# Reading a nanobody interface with an acyl carrier protein

The starting design is a 114-residue nanobody that lies against the helices and an adjoining loop of its target, a polyketide biosynthesis acyl carrier protein from Actinomycetes. All structures and outcomes here are model predictions, and none has been checked by experiment.

Target sequence: MNQVEQAVRAAIVEILPDLPAAEITRDKSLRDLGADSVDRVEIISLLLHRLERAEPISNFAHIPDIGALIEHLSRGNS

Starting nanobody: QVQLQESGGGLVQAGGSLRLSCAASGSISSIKIAGWYRQAPGKQREFVAISTPRLIYYAGSVKGRFTISRDNAKNTVYLQMNSLEPEDTAVYYCNVNYGEQFYWGQGTQVTVSA

The predicted pose of the binder on its target:
Amino acid sequence: MNQVEQAVRAAIVEILPDLPAAEITRDKSLRDLGADSVDRVEIISLLLHRLERAEPISNFAHIPDIGALIEHLSRGNS
Amino acid sequence: QVQLQESGGGLVQAGGSLRLSCAASGSISSIKIAGWYRQAPGKQREFVAISTPRLIYYAGSVKGRFTISRDNAKNTVYLQMNSLEPEDTAVYYCNVNYGEQFYWGQGTQVTVSA
Repeated sequence: MNQVEQAVRAAIVEILPDLPAAEITRDKSLRDLGADSVDRVEIISLLLHRLERAEPISNFAHIPDIGALIEHLSRGNS
Repeated sequence: QVQLQESGGGLVQAGGSLRLSCAASGSISSIKIAGWYRQAPGKQREFVAISTPRLIYYAGSVKGRFTISRDNAKNTVYLQMNSLEPEDTAVYYCNVNYGEQFYWGQGTQVTVSA
């Protein structure tokens, strides 16, 4: 599991602490996992902070699932 | 439909302070999620600060100097900028999330002279 995927999983569990880690699969969206709109912004902002990314949170509005989220953040990694 | 108006920018000498304001109007009843971003000439827009119900984060370059705050009665978000440096020169944008939508202000210019 790469650094970006580890960070994504950790951020989701931190904001949604009752969610079993096994439910976090690449084909699911944050909404599928029970994240409301505030939860989703908080997960993304935590990720951007921890991965030291500067892009706006609004860039993530079109991302359909956790796999795409990991891929997007991996492209920003130099 | 949400409208954002930034104000408070201007020219300031290094070491000085400014307070930016972002007043929200339209159909928004209260701000839950707000952020500040900035764009220097020739650079990409970059994160400055965000405030959510659980979280407040700052970019490392501004932590300890900038403070995001809110006045819910005025439906306004602030960015207090202290100990300003020439590298802080940029157009500053506020951003709010309301429902599933992200709204941006038009921006306010901040110029910090040596």

Numbering is sequential along each chain, with no antibody scheme, and mutations are always in the nanobody. Its CDR1 touches target V38 and V41, while CDR2 gathers around target E42 and extends to H49. CDR3 reaches target R31, R40, I57 and S58, and the framework meets the target's A54–P56 loop.

## Trial 1

Q: T52 hydrogen-bonds to target E42, and Y57 rests on target S45, L46 and H49. What does T52→P/Y57→F do?

A: It is expected to hurt badly, leaving no reliable pose. Proline cannot supply threonine's hydrogen bond and constrains the backbone, a plausible cause, though the mutations are not separated.

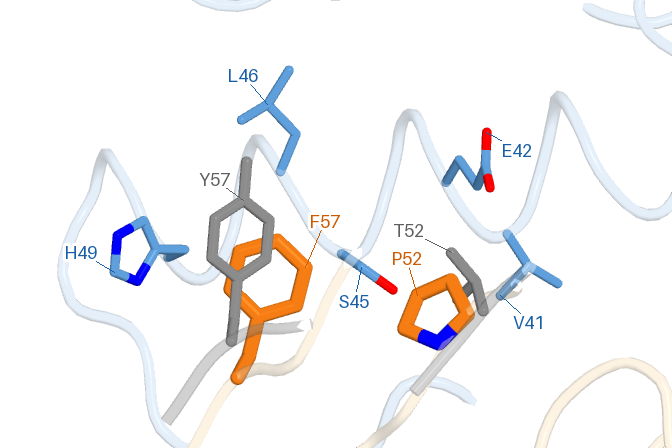
T52→P/Y57→F near target E42, S45, L46 and H49, with old side chains gray, new ones orange and target residues blue. These views use one predicted model apiece and draw its polar contacts as dashes; the description keeps to bonds found in a majority of the models.

## Trial 2

Q: L55 in CDR2 lies against target E42. How does L55→F fare?

A: This mutation is expected to help, and it joins the running best. F55 keeps E42 and also reaches target I15, so the larger ring probably covers more nonpolar surface. Neighboring R54 gains a hydrogen bond to the target's E14 backbone but gives up its D39 salt bridge and its packing against E42.

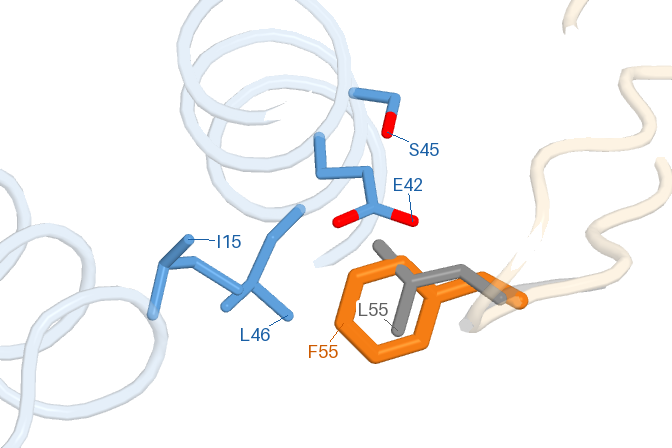
L55→F beside target I15, E42, S45 and L46.

## Trial 3

Q: I50 touches target S45, T52 bonds to target E42, Y57 covers target S45, L46 and H49, and E100 pairs with target R40. What comes of I50→K/T52→I/Y57→W/E100→D?

A: Together they are expected to hurt severely, and the model finds no convincing placement. The hydroxyl at 52 is again missing, but the added charge, bulkier ring or shorter acid could also matter.

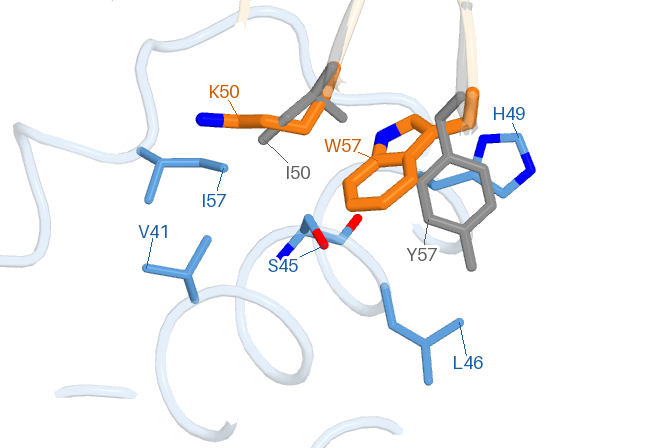
Y57→W and I50→K overlaid on the earlier pose, near target V41, S45, L46, H49 and I57.

## Trial 4

Q: Y57 spreads over target S45, L46 and H49. What happens with Y57→D alone?

A: Expect it to hurt greatly, as no dependable pose remains. Aspartate is short and charged, so it probably cannot cover the greasy side chain of target L46.

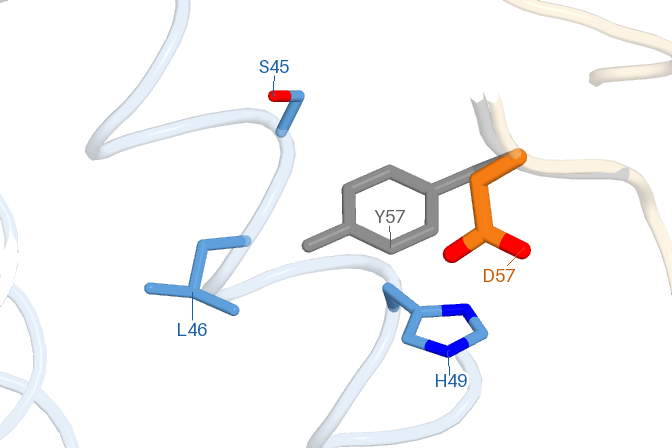
Y57→D overlaid on the earlier pose, beside target S45, L46 and H49.

## Trial 5

Q: I50 meets target S45, R54 engages target E14, I15 and E42, F55 touches target I15 and E42, and Y57 lies along the target's S45–H49 stretch. What about I50→L/R54→Y/F55→W/Y57→D?

A: The set is expected to hurt a great deal, with the complex left uncertain. Y57→D does that by itself, so little can be learned about the others.

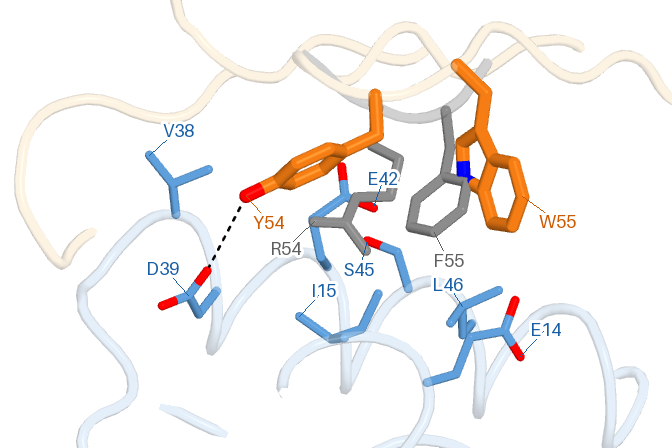
F55→W and R54→Y near target E14, I15, D39, E42 and L46.

## Trial 6

Q: Y57 contacts target S45, L46 and H49, while E100 in CDR3 forms a salt bridge with target R40. Where does Y57→F/E100→R lead?

A: It is expected to make little difference, and the running best stays. F57 keeps the same partners, suggesting that the hydroxyl is dispensable and pointing to proline in trial 1. R100 loses the bridge and sits near the like-charged target R31. The contacts do not explain why this costs so little, though the mutations might offset each other.

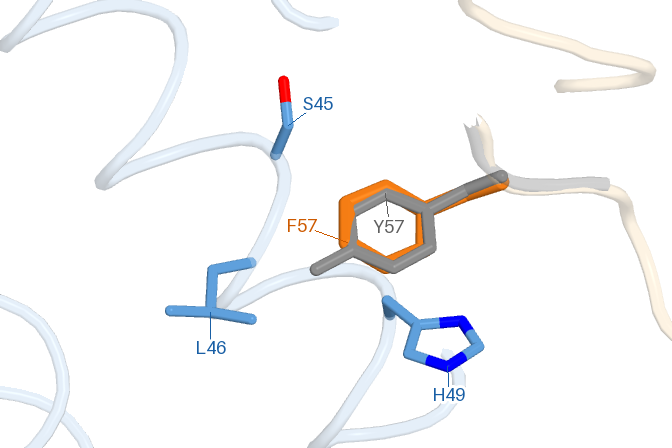
Y57→F against target S45, L46 and H49.

## Trial 7

Q: R54 leans on target I15 and hydrogen-bonds to the target's E14 backbone and to E42, while E100 pairs with target R40. How does R54→H/E100→H do?

A: The pair is expected to hurt heavily and yields no trustworthy pose. Histidine is shorter than arginine and mostly uncharged, so it may suit this acidic area poorly, but position 100 could share the blame.

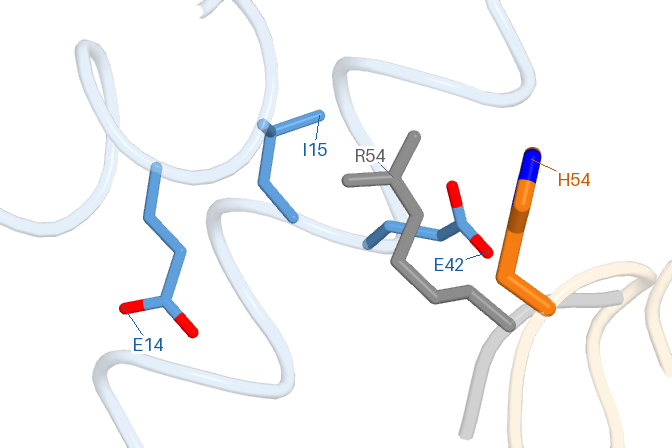
R54→H near target E14, I15 and E42.

## Trial 8

Q: E100 makes its salt bridge to target R40. What is the effect of E100→Y?

A: It is expected to hurt. Y100 lies against target S37 and R40 without the charge pairing, and R54 loses its bond to target E14. Trial 6 gives up both interactions with little net change, so these losses are at most a partial explanation.

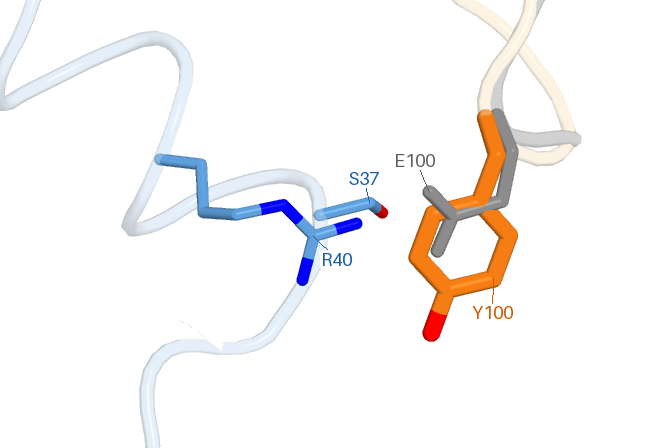
E100→Y beside target S37 and R40.

## Trial 9

Q: P53 in CDR2 sits on target V38, and F102 in CDR3 touches target V41, I57, S58 and A61. What follows from P53→R/F102→T?

A: These mutations are expected to hurt sharply, and the nanobody has no well-defined position. Both replace nonpolar contacts with more polar side chains, and either could be responsible.

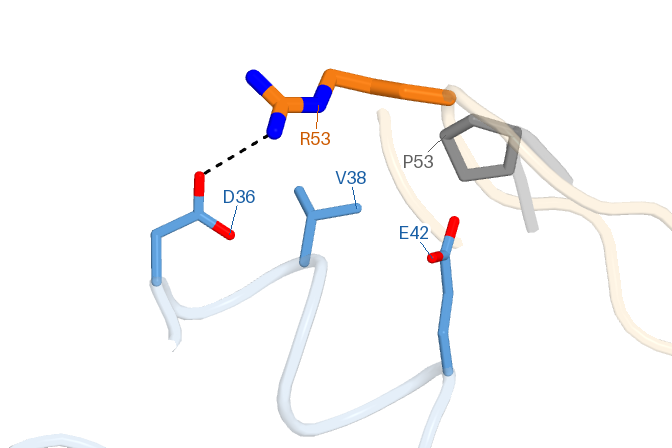
P53→R near target D36, V38 and E42.

## Trial 10

Q: F55 rests against target I15 and E42. What does F55→N bring?

A: This single mutation is expected to hurt severely, with no credible pose. A small amide probably cannot replace the nonpolar surface that leucine or phenylalanine offers.

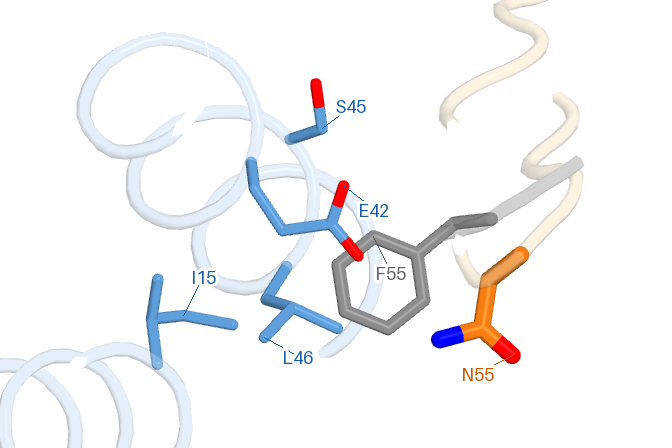
F55→N among target I15, E42, S45 and L46.

## Trial 11

Q: Y57 covers target S45, L46 and H49, and N97 in CDR3 touches target V41. How does Y57→M/N97→L turn out?

A: The combination is expected to help, and both mutations are carried forward. M57 keeps target L46 and H49, while L97 meets target S37. F55 now reaches target L46 and R54 settles against target E42, although I50 loosens from target S45 and R54 loses its bond to target E14. Flexible methionine may let CDR2 fit more closely, but the credit cannot be divided.

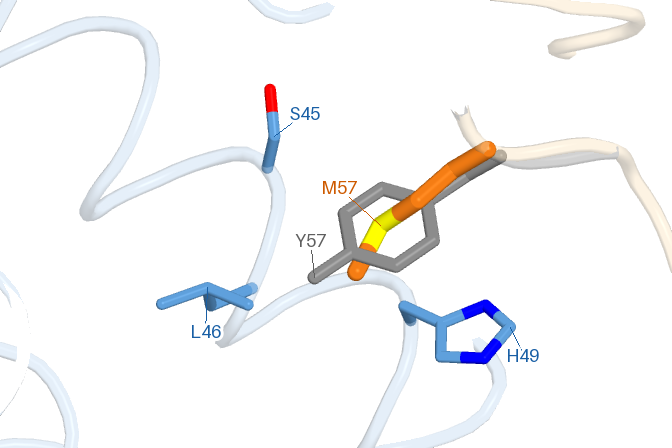
Y57→M against target S45, L46 and H49.

## Trial 12

Q: F55 now contacts target E42, S45 and L46, and E100 bridges to target R31 and R40. What does F55→W/E100→N do?

A: Overall, it is expected to hurt. W55 keeps E42 and L46, reaches target I15 and hydrogen-bonds to S45, while N100 trades its salt bridges for a hydrogen bond to target S37. The lost charge or the extra bulk may outweigh these new contacts.

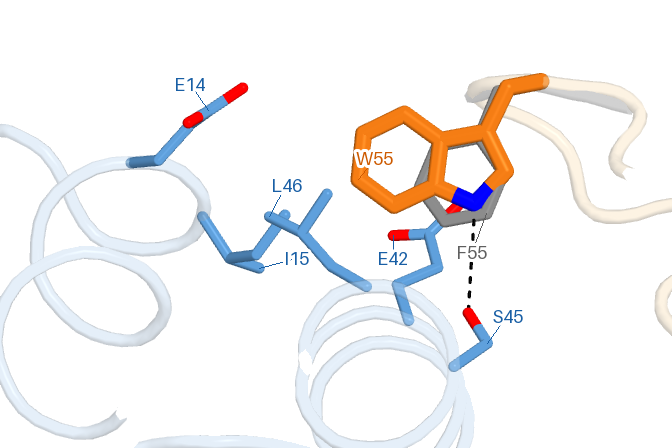
F55→W near target I15, E42, S45 and L46.

## Trial 13

Q: P53 lies on target V38. How does P53→R fare on its own?

A: It is expected to hurt. R53 keeps V38 and adds salt bridges to target D36 and D39, so the contacts do not explain the decline. Proline may hold CDR2 in a useful shape, and exposed salt bridges often repay little.

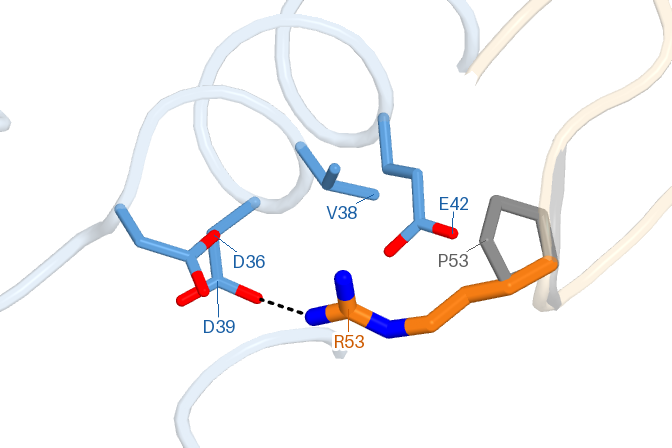
P53→R beside target D36, V38, D39 and E42.

## Trial 14

Q: R54 touches target I15 and forms a salt bridge with target E42, while L97 meets target S37. What results from R54→K/L97→N?

A: The swap is expected to hurt. K54 holds on to E42 and adds a bridge to target D39 but leaves I15, and N97 makes no lasting contact. Lost packing at either position is a possible reason.

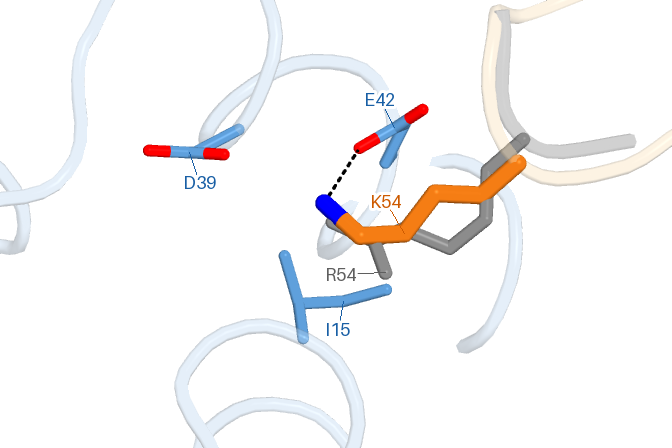
R54→K near target I15, D39 and E42.

## Trial 15

Q: I50 in CDR2 only grazes target V41, S45 and I57. What happens with I50→E?

A: Glutamate here is expected to hurt. It hydrogen-bonds to target S45, but that probably does not repay the cost of drawing a charge out of water beside the nonpolar V41 and I57.

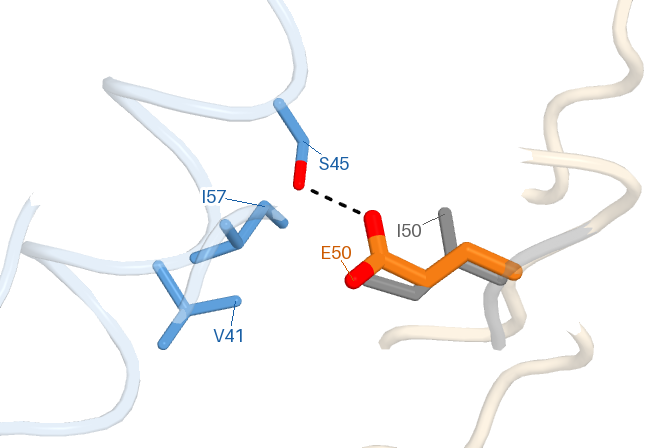
I50→E among target V41, S45 and I57.

## Trial 16

Q: R54 engages target I15 and E42, F55 covers target E42, S45 and L46, M57 touches target L46 and H49, and L97 meets target S37. What about R54→N/F55→I/M57→N/L97→F?

A: Taken together, they are expected to hurt. N54 hydrogen-bonds to E42 but loses I15 and the salt bridge, I55 loses S45, and N57 keeps only H49. F97 adds target V41, which may be too little to offset the smaller CDR2 side chains.

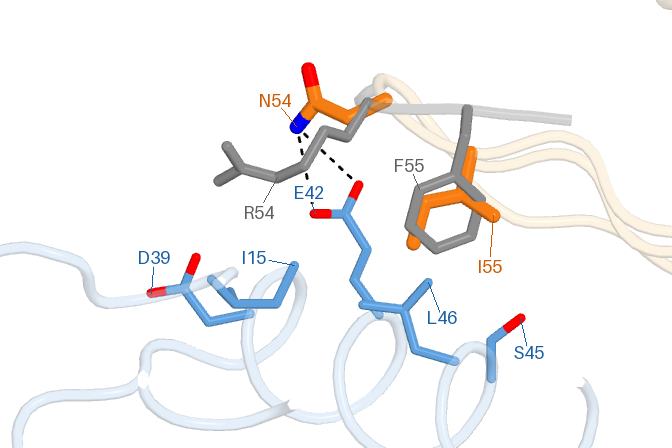
F55→I and R54→N near target I15, D39, E42, S45 and L46.

## Trial 17

Q: I28 in CDR1 and Y98 in CDR3 make no stable target contact, I33 touches target V38 and V41, and F102 touches target V41, I57 and S58. What comes of I28→G/I33→V/Y98→I/F102→L?

A: This set is expected to help and becomes the running best. G28 and I98 still make no steady contact, V33 keeps its partners, and L102 keeps I57 and S58. M57 gains target S45, L97 gains target V38 and W104 gains target S58, while E100 loses target R31. Smaller side chains may let the surfaces settle together, though no single mutation can be credited.

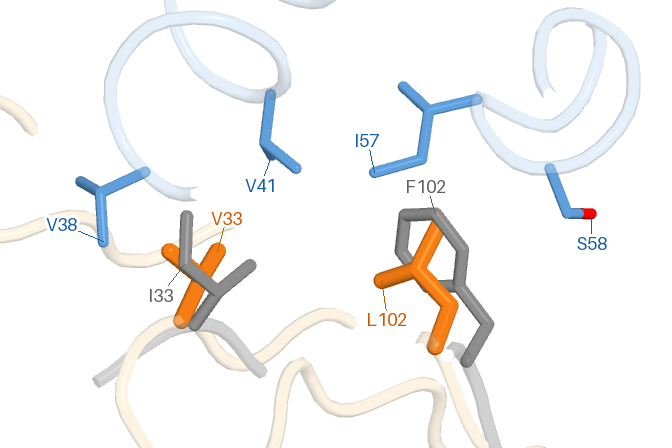
F102→L and I33→V near target V38, V41, I57 and S58.

## What this target wants

The overall best design comes from trial 17 and carries I28→G/I33→V/L55→F/Y57→M/N97→L/Y98→I/F102→L. It is predicted to be far better than the start, with a confidently modelled interface.

Final nanobody: QVQLQESGGGLVQAGGSLRLSCAASGSGSSIKVAGWYRQAPGKQREFVAISTPRFIMYAGSVKGRFTISRDNAKNTVYLQMNSLEPEDTAVYYCNVLIGEQLYWGQGTQVTVSA

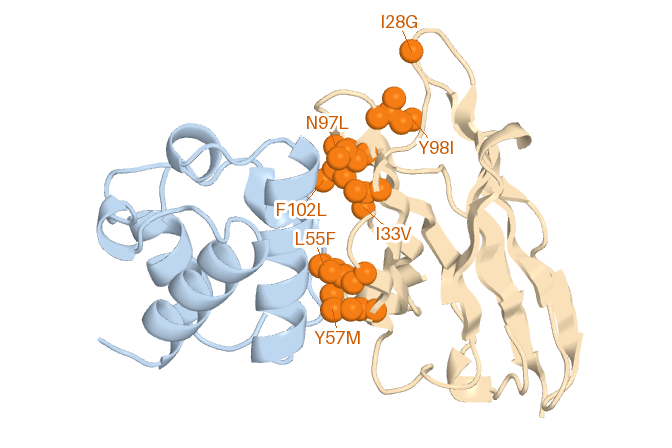
The final complex, with the target pale blue, the nanobody pale orange and the side chains changed from the start as orange spheres.

The predictions favor nonpolar cover along the target's helices. In CDR2, that means phenylalanine at 55 over target E42, S45 and L46, and methionine or a tyrosine-sized ring at 57 over target L46 and H49. Nanobody V33, P53 and L97 surround target V38, and L102 covers target I57 and S58. Framework Y37, R45, F47 and W104, never varied, hold the target's A54–S58 stretch.

The main polar anchor is target E42, met by the hydroxyl of nanobody T52 and the long, positive side chain of R54. Every variant replacing either does worse, though always alongside other mutations. Nanobody E100 pairs with target R40, but the evidence that an acid is needed there is mixed.

The predictions most strongly disfavor asparagine at nanobody position 55 and aspartate at 57. They also weigh against glutamate at 50, arginine at 53 and tyrosine at 100. On this surface, an added hydrogen bond or salt bridge does not appear to make up for displacing a well-placed nonpolar residue.